# Refining a minibinder against an archaeal transcription elongation factor

The target is a transcription elongation factor from Thermoprotei, or possibly one domain of it. Its binding site combines hydrophobic loop residues with a helix bearing both acidic and basic side chains.

Target sequence: MGSSSIRGARLGRRKKRRKVVKVVRRLPKIFQCPACGMVALTVSMDEVETETGPSKVAYIICNNPSCCLRAELYGLPMIFEPVDAYSKFVDLYNAGEVGVRFECASEGEERREGE

The 94-residue starting binder: MSQKELEELLEYAYYFFRRLRYFFEQLNGLGGGGSDMSYEEKMEYFQEELSKYRAYFEELFKKYKASKEDRQIIEEFIQEQEKEFEELIKKLAQ

Structure prediction before any mutation:
């Protein structure tokens, strides 16, 4: 199978300013929940200012309505991405060293007064 | 540099390399990022990411006033990981 030699239209290479083509990184943003096993756990991160400088907080939420795990990790380094926070959360969860809650709107909801 | 600060830096290095391992190992089972990369492209990506982390660690070394001994501890961990990743990338390129 011959490659096409009619690529004469090619040459925009110089005009496109030679950029190193980077491989698109496909780091996950949805993870397997260590409590229920479903791929439903999301990690979002916010930057916060502390007395020792900026840091990150990770908010961990399982979107399985039968699980609804919630957790927070504080004091994370600014270079952490969601997958890094997930990895640390799983390590802490398996070690029993992180507080978790199970707060489903239909099950974990406190009884509302006057309902 | 305090012992707690040293432990934090070792933890940061640990999770950095754990993320890189996940990225490269996806090539063998999940068809994820980097699965079409040559050996040279994988090594370039690895060194580029490592360079970012080394720069970050240098800023932390200054912030925490790390001694030569503290820096050596972190550097030895990084060097061990670099050796392991070179072998991993060679394995994946076969």
């Amino acid at each position: 199978m011959g490659s096409s030699s009619i690529r004469g239209a090619r040459l925009g290479r110089r005009k496109k300013r030679r950029k190193v083509v980077k491989v698109v990184r496909r780091l996950p943003k949805i993870f397997q929940c260590p409590a229920c096993g479903m791929v439903a756990l999301t990690v979002s991160m916010d930057e916060v200012e502390t007395e020792t400088g900026p840091s990150k907080v990770a908010y961990i939420i399982c979107n399985n309505p039968s699980c609804c795990l919630r957790a927070e990790l504080y004091g994370l380094p600014m270079i952490f991405e969601p997958v890094d926070a997930y990895s640390k959360f799983v390590d802490l969860y398996n070690a029993g060293e992180v507080g978790v809650r199970f707060e489903c709107a239909s099950e974990g909801e406190e009884r509302r007064e006057g309902e | 540099m305090s012992q707690k600060e040293l432990e934090e830096l070792l933890e940061y290095a640990y999770y950095f390399f754990r993320r890189l391992r996940y990225f490269f190992e996806q090539l063998n089972g999940l068809g994820g990022g980097g699965s079409d990369m040559s050996y040279e492209e994988k090594m370039e990506y690895f060194q580029e990411e490592l360079s970012k982390y080394r720069a970050y660690f240098e800023e932390l070394f200054k912030k925490y006033k790390a001694s030569k001994e503290d820096r050596q501890i972190i550097e030895e961990f990084i060097q061990e990981q670099e050796k392991e990743f070179e072998e991993l990338i060679k394995k994946l390129a076969q």

Initially, the binder's first helix lies against target Asp84, Ser87, Lys88 and Asp91, while its second helix meets target Ile79 in the adjoining loop. All structures and binding effects here are computed predictions, not laboratory measurements. Each variant is built from and compared with the reference, the best design so far.

## 1. Glu11 to Ser and Tyr56 to Ile

Binder Glu11 forms a salt bridge with target Lys88, and binder Tyr56 rests against target Ile79. With serine and isoleucine in their places, predicted affinity falls sharply. No reliable binding geometry emerges. Losing either the charge pair or the aromatic surface could be responsible, and neither substitution is kept.

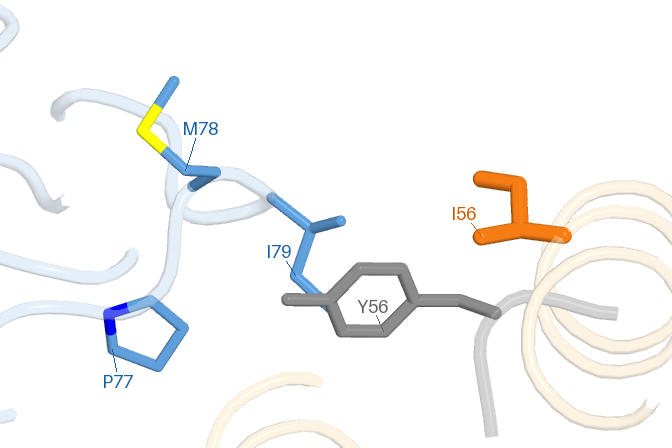
Binder Tyr56 (gray) to Ile (orange), with target Pro77, Met78 and Ile79 in blue. These views use one predicted model apiece and draw its polar contacts as dashes; the discussion ignores those that don't recur across predictions.

## 2. Tyr12 to Gln and Glu49 to Arg

Binder Tyr12 touches target Pro77, whereas Glu49, in the second helix, has no lasting partner. The variant is predicted to bind far worse and is discarded. Its placement is uncertain. Polar glutamine may cover the proline ring poorly, although the charge reversal could also contribute.

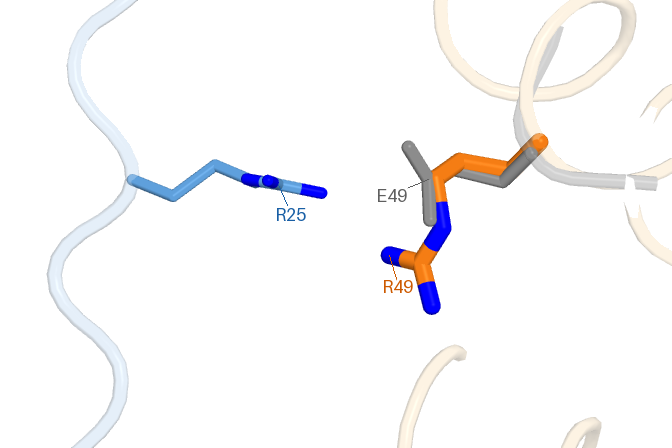
Binder Glu49 to Arg, superimposed on the reference pose, with target Arg25.

## 3. Leu27 to Ile and Asp36 to Pro

Neither binder Leu27, in the first helix, nor Asp36, in the following loop, consistently touches the target. The variant is superior by the score and becomes the reference.

The new residues make no steady contact either, but the binder shifts, separating its Arg19 from target Leu27 and its Phe23 from target Arg25. These contacts do not explain the gain; stiffening of the loop by proline is one possibility.

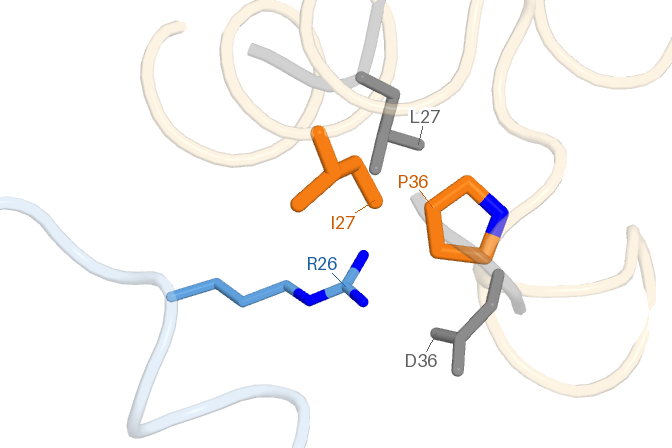
Binder Leu27 to Ile and Asp36 to Pro, with target Arg26.

## 4. Gly33 to Glu and Ser35 to Pro

Both original residues lie in the binder's loop without regular target partners. Predicted affinity falls, so the reference stands. The replacements gain no partners, and binder Arg19 loses its packing against target Glu81 and Asp84 as the pose changes. Altered loop geometry may disturb the neighboring helix.

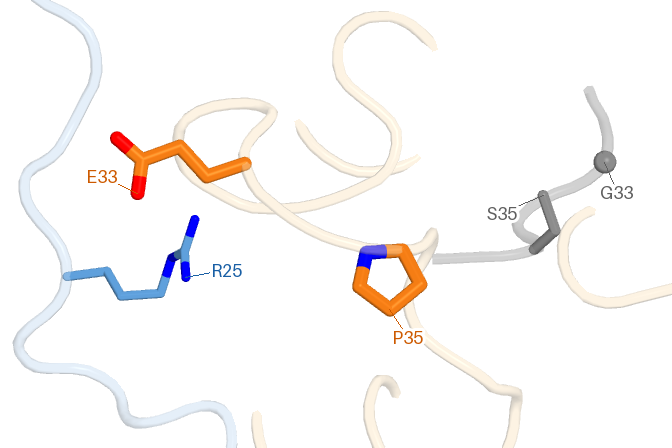
Binder Gly33 to Glu and Ser35 to Pro, with target Arg25 and the reference overlaid on the new pose.

## 5. Arg18 to Gln and Met37 to His

Binder Arg18 lies against target Ser87 and pairs with target Asp91; binder Met37 has no persistent contact. This variant is far inferior by the score and is dropped. It cannot be positioned with confidence, plausibly because neutral glutamine cannot preserve the salt bridge, though the histidine's effect is not isolated.

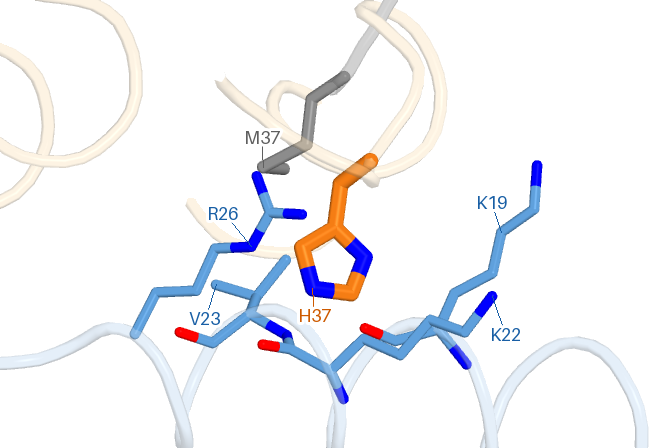
Binder Met37 to His, overlaid on the reference pose, with target Lys19, Lys22, Val23 and Arg26.

## 6. Glu40 to Arg and Tyr53 to Ala

In the binder's second helix, Glu40 has no stable partner and Tyr53 covers target Ile79. Predicted affinity falls steeply, and the pair is rejected. No dependable complex is found. Alanine may be too small to cover the isoleucine, but the added positive charge could matter too.

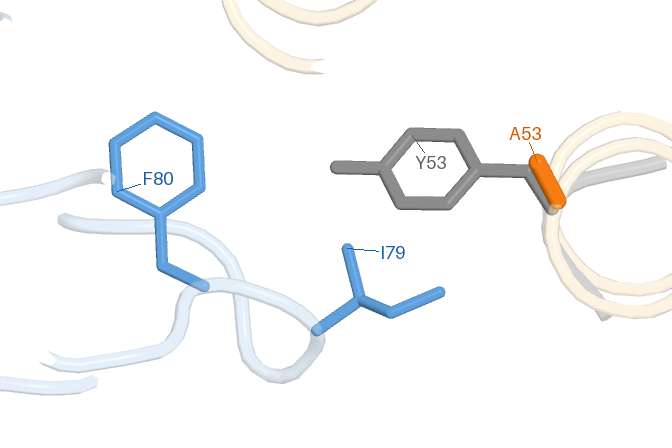
Binder Tyr53 to Ala, placed on the reference pose, with target Ile79 and Phe80.

## 7. Gly33 to Glu

Binder Gly33, which has no steady contact, now changes alone. The variant is predicted to bind worse, so glycine stays. The binder moves without the glutamate finding a partner, suggesting that the loop may benefit from glycine's backbone freedom.

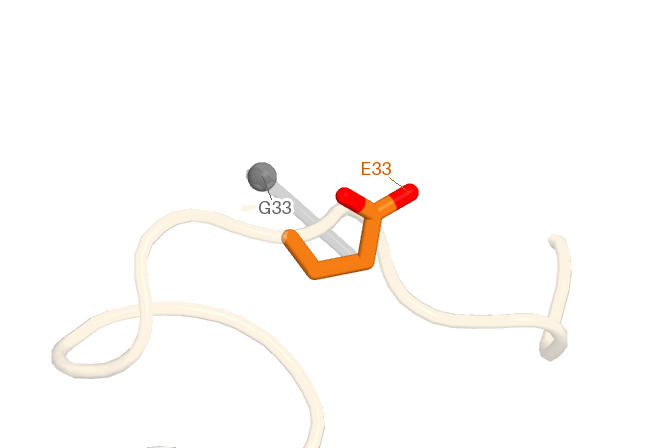
Binder Gly33 to Glu, with the reference overlaid on the new pose and no target residue near enough to show.

## 8. Tyr53 to Leu

Leucine replaces the binder ring that meets target Ile79. By the score, the result is far inferior, and tyrosine is retained. The variant has no well-defined bound position. In this reference, the smaller side chain apparently fails to supply the packing that tyrosine provides.

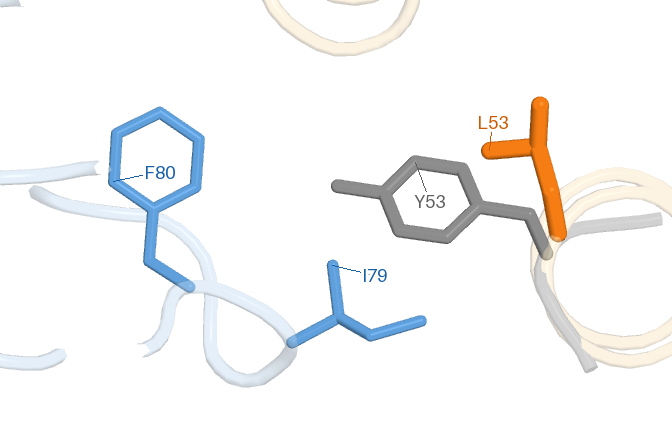
Binder Tyr53 to Leu, superimposed on the reference pose, with target Ile79 and Phe80.

## 9. Ser35 to Pro

Binder Ser35, a loop residue without a regular partner, is substituted alone. Predicted affinity falls, and the reference is unchanged.

Proline makes no lasting contact. In the shifted complex, binder Tyr45 packs against target Arg25 and binder Glu48 forms a salt bridge to it, while binder Arg19 loses packing with target Glu81. The added contacts seemingly do not offset the cost of the rearrangement.

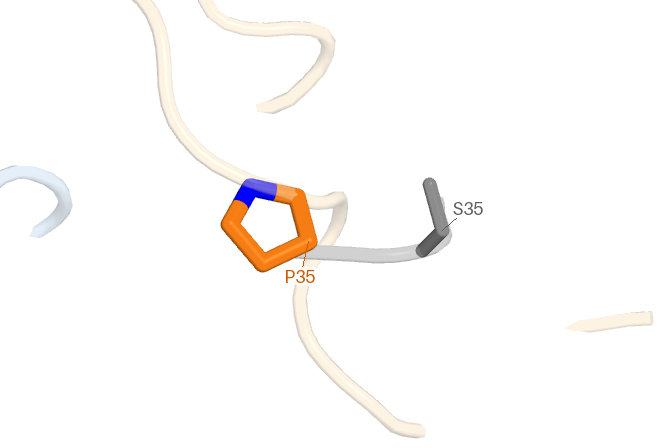
Binder Ser35 to Pro, with the reference overlaid on the new pose and no target residue within drawing range.

## 10. Tyr22 to Phe

Binder Tyr22 sits against target Pro28, and phenylalanine removes only its hydroxyl. The variant is predicted to bind worse and is set aside. The pose shifts and the ring no longer holds a target contact, so the hydroxyl may help orient it, although no hydrogen bond to the target is evident.

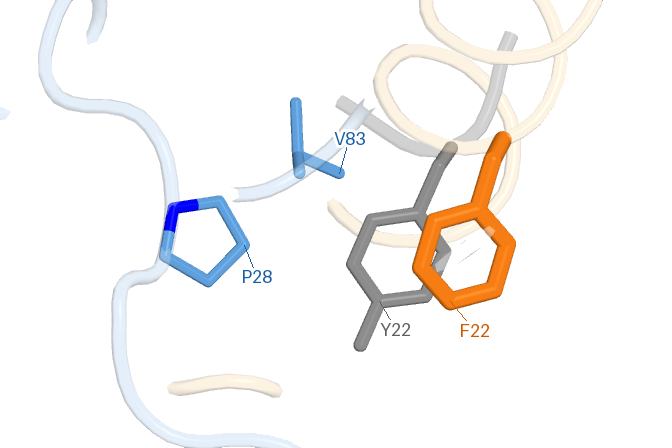
Binder Tyr22 to Phe, with target Pro28 and Val83.

## 11. Tyr53 to Glu

An acidic side chain replaces the binder tyrosine beside target Ile79. A large fall in predicted affinity follows, and the substitution is discarded. No trustworthy pose remains, probably because a carboxylate is costly to bury against a hydrocarbon side chain.

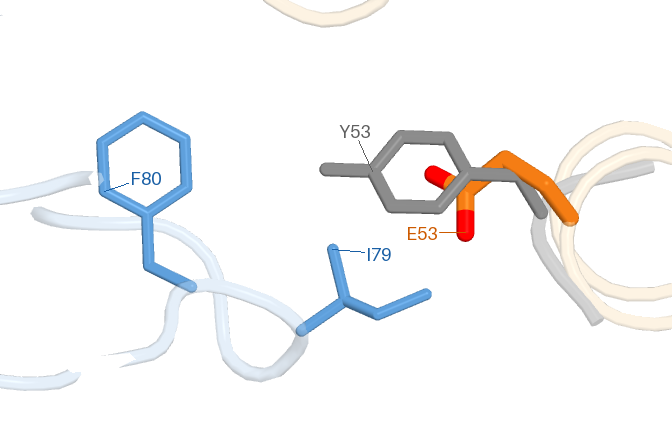
Binder Tyr53 to Glu, overlaid on the reference pose, with target Ile79 and Phe80.

## 12. Arg19 to Met and Met37 to Ile

Binder Arg19 touches target Val83 and forms salt bridges with target Glu81 and Asp84; binder Met37 has no consistent partner. The variant is far inferior by the score and is not kept. Its bound arrangement is unresolved. Methionine offers a long side chain but no charge, making the lost salt bridges the likelier cause, though the loop substitution cannot be excluded.

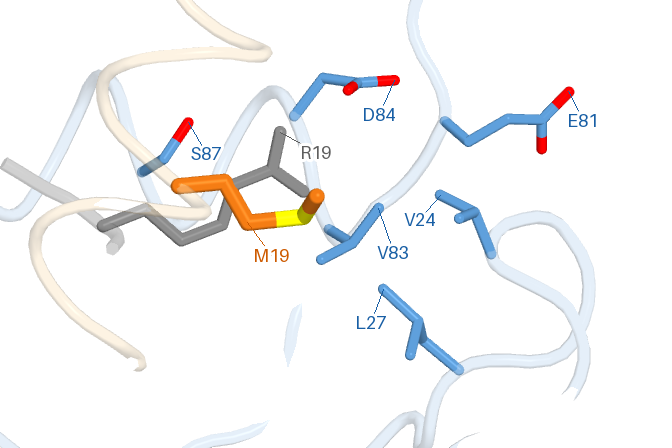
Binder Arg19 to Met, with target residues including Glu81, Val83 and Asp84.

## 13. Tyr12 to Ile and Phe23 to Asn

Binder Tyr12 meets target Pro77, and binder Phe23 lies against target Val23 and Leu27. Predicted affinity rises, and both substitutions enter the reference.

Binder Ile12 keeps the proline contact, while Asn23 still touches target Leu27. As the binder repositions, its Tyr22 leaves target Pro28 for Phe31 and Val83, and its Ile27 reaches target Leu27. Isoleucine, unlike glutamine, preserves a nonpolar surface at position 12, which may help, but neither substitution can be credited alone.

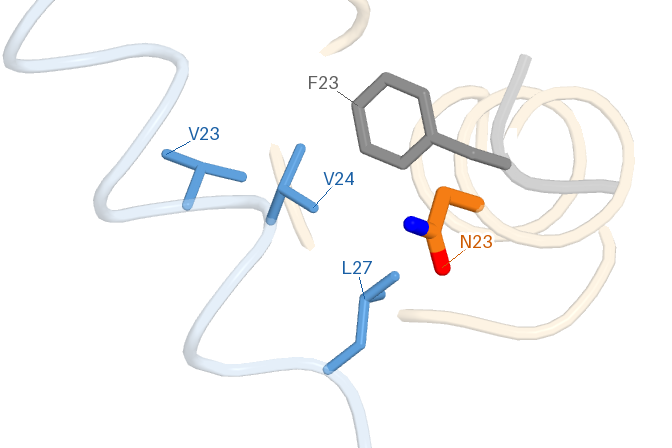
Binder Phe23 to Asn, with target Val23, Val24 and Leu27.

## 14. Asn23 to Ile and Leu30 to Pro

Binder Asn23 contacts target Leu27, while binder Leu30, in the loop, has no steady partner. The variant is predicted to bind better and becomes the reference.

Ile23 maintains the contact, and Pro30 gains none. Binder Arg19 loses its salt bridge to target Glu81, and binder Ile27 parts from target Val23 and Leu27. A better hydrophobic match at position 23, a more ordered loop, or both may outweigh these losses.

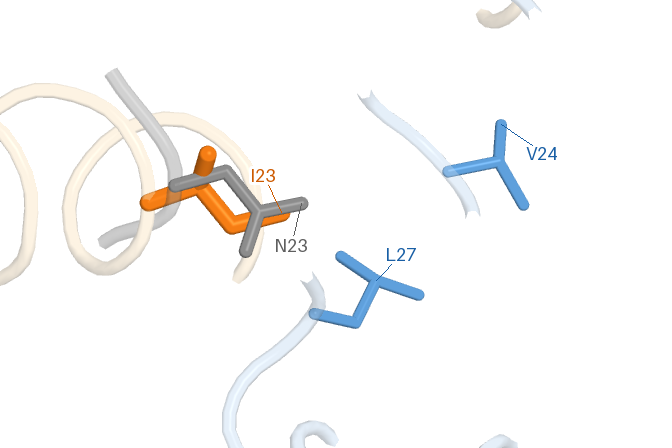
Binder Asn23 to Ile, with target Val24 and Leu27.

## 15. Tyr53 to Leu

Binder Tyr53 still rests on target Ile79, and the substitution from variant 8 is applied to the current reference. This time it is superior by the score and is carried forward.

Leu53 keeps the Ile79 contact in a shifted pose. Binder Tyr56 now reaches target Pro77 and hydrogen-bonds to the backbone of target Met78. Binder Tyr22 trades target Val83 for Leu27, and binder Arg18 loses its packing with target Ser87. The intervening substitutions at 12, 23 and 30 presumably allow a fit in which the smaller leucine lets the second helix settle against the target loop.

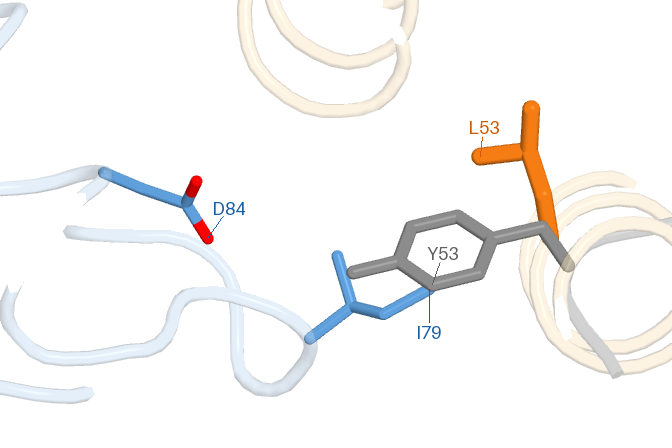
Binder Tyr53 to Leu, with target Ile79 and Asp84.

## 16. Tyr15 to Ala and Gly33 to Glu

Binder Tyr15 spans target Phe80, Ser87, Lys88 and Asp91, hydrogen-bonding to the aspartate; binder Gly33 has no regular contact. Predicted affinity falls greatly, and the reference stands.

Ala15 reaches only Phe80, Glu33 finds no partner, and binder Tyr22 loses target Leu27. Removing the ring is probably costly, but Gly33 to Glu is unfavorable alone in variant 7 and may share responsibility.

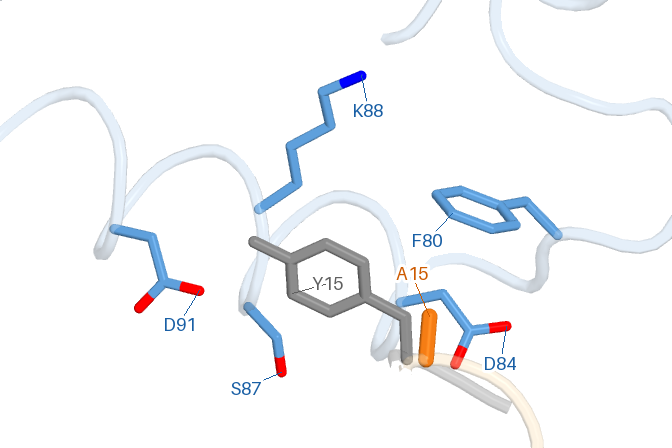
Binder Tyr15 to Ala, with target Phe80, Asp84, Ser87, Lys88 and Asp91.

## The final design and what the target favors

Variant 15 is the best overall, with a confidently modelled interface and far higher predicted affinity than the start. It carries Tyr12 to Ile, Phe23 to Ile, Leu27 to Ile, Leu30 to Pro, Asp36 to Pro and Tyr53 to Leu.

Final sequence: MSQKELEELLEIAYYFFRRLRYIFEQINGPGGGGSPMSYEEKMEYFQEELSKLRAYFEELFKKYKASKEDRQIIEEFIQEQEKEFEELIKKLAQ

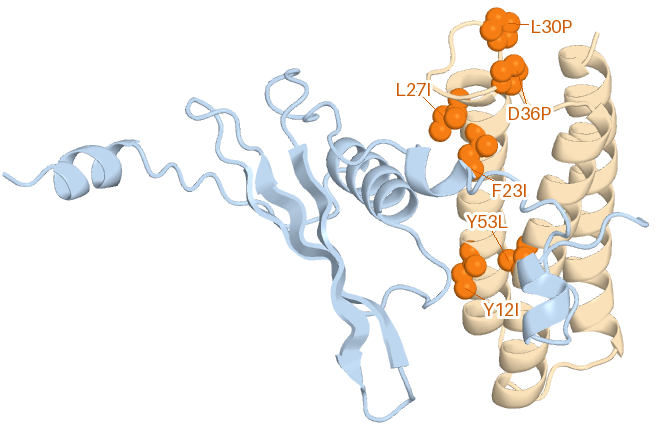
The final complex, with the target pale blue, the binder pale orange and side chains that differ from the start as orange spheres.

The predictions favor a first binder helix that complements the target's charges: acidic Glu11 opposite target Lys88, and basic Arg18 and Arg19 opposite target Asp91 and Asp84. Among them, binder Tyr15 supplies a broad ring and a hydrogen bond. Variants removing these side chains all fare far worse, although each carries a second substitution.

Around this center, the favored binder offers nonpolar surfaces: Ile12 to target Pro77, Ile23 to target Leu27, and Phe16 and Leu53 to target Ile79. Tyrosine is preferred over phenylalanine at binder position 22, and at 56 it provides both packing and a backbone hydrogen bond. The binder loop accommodates proline at 30 and 36.

The predictions argue against proline at binder position 35 and glutamate at 33 or 53. Position 53 appears to need substantial hydrophobic surface, but whether tyrosine or leucine serves better depends on the rest of the binder.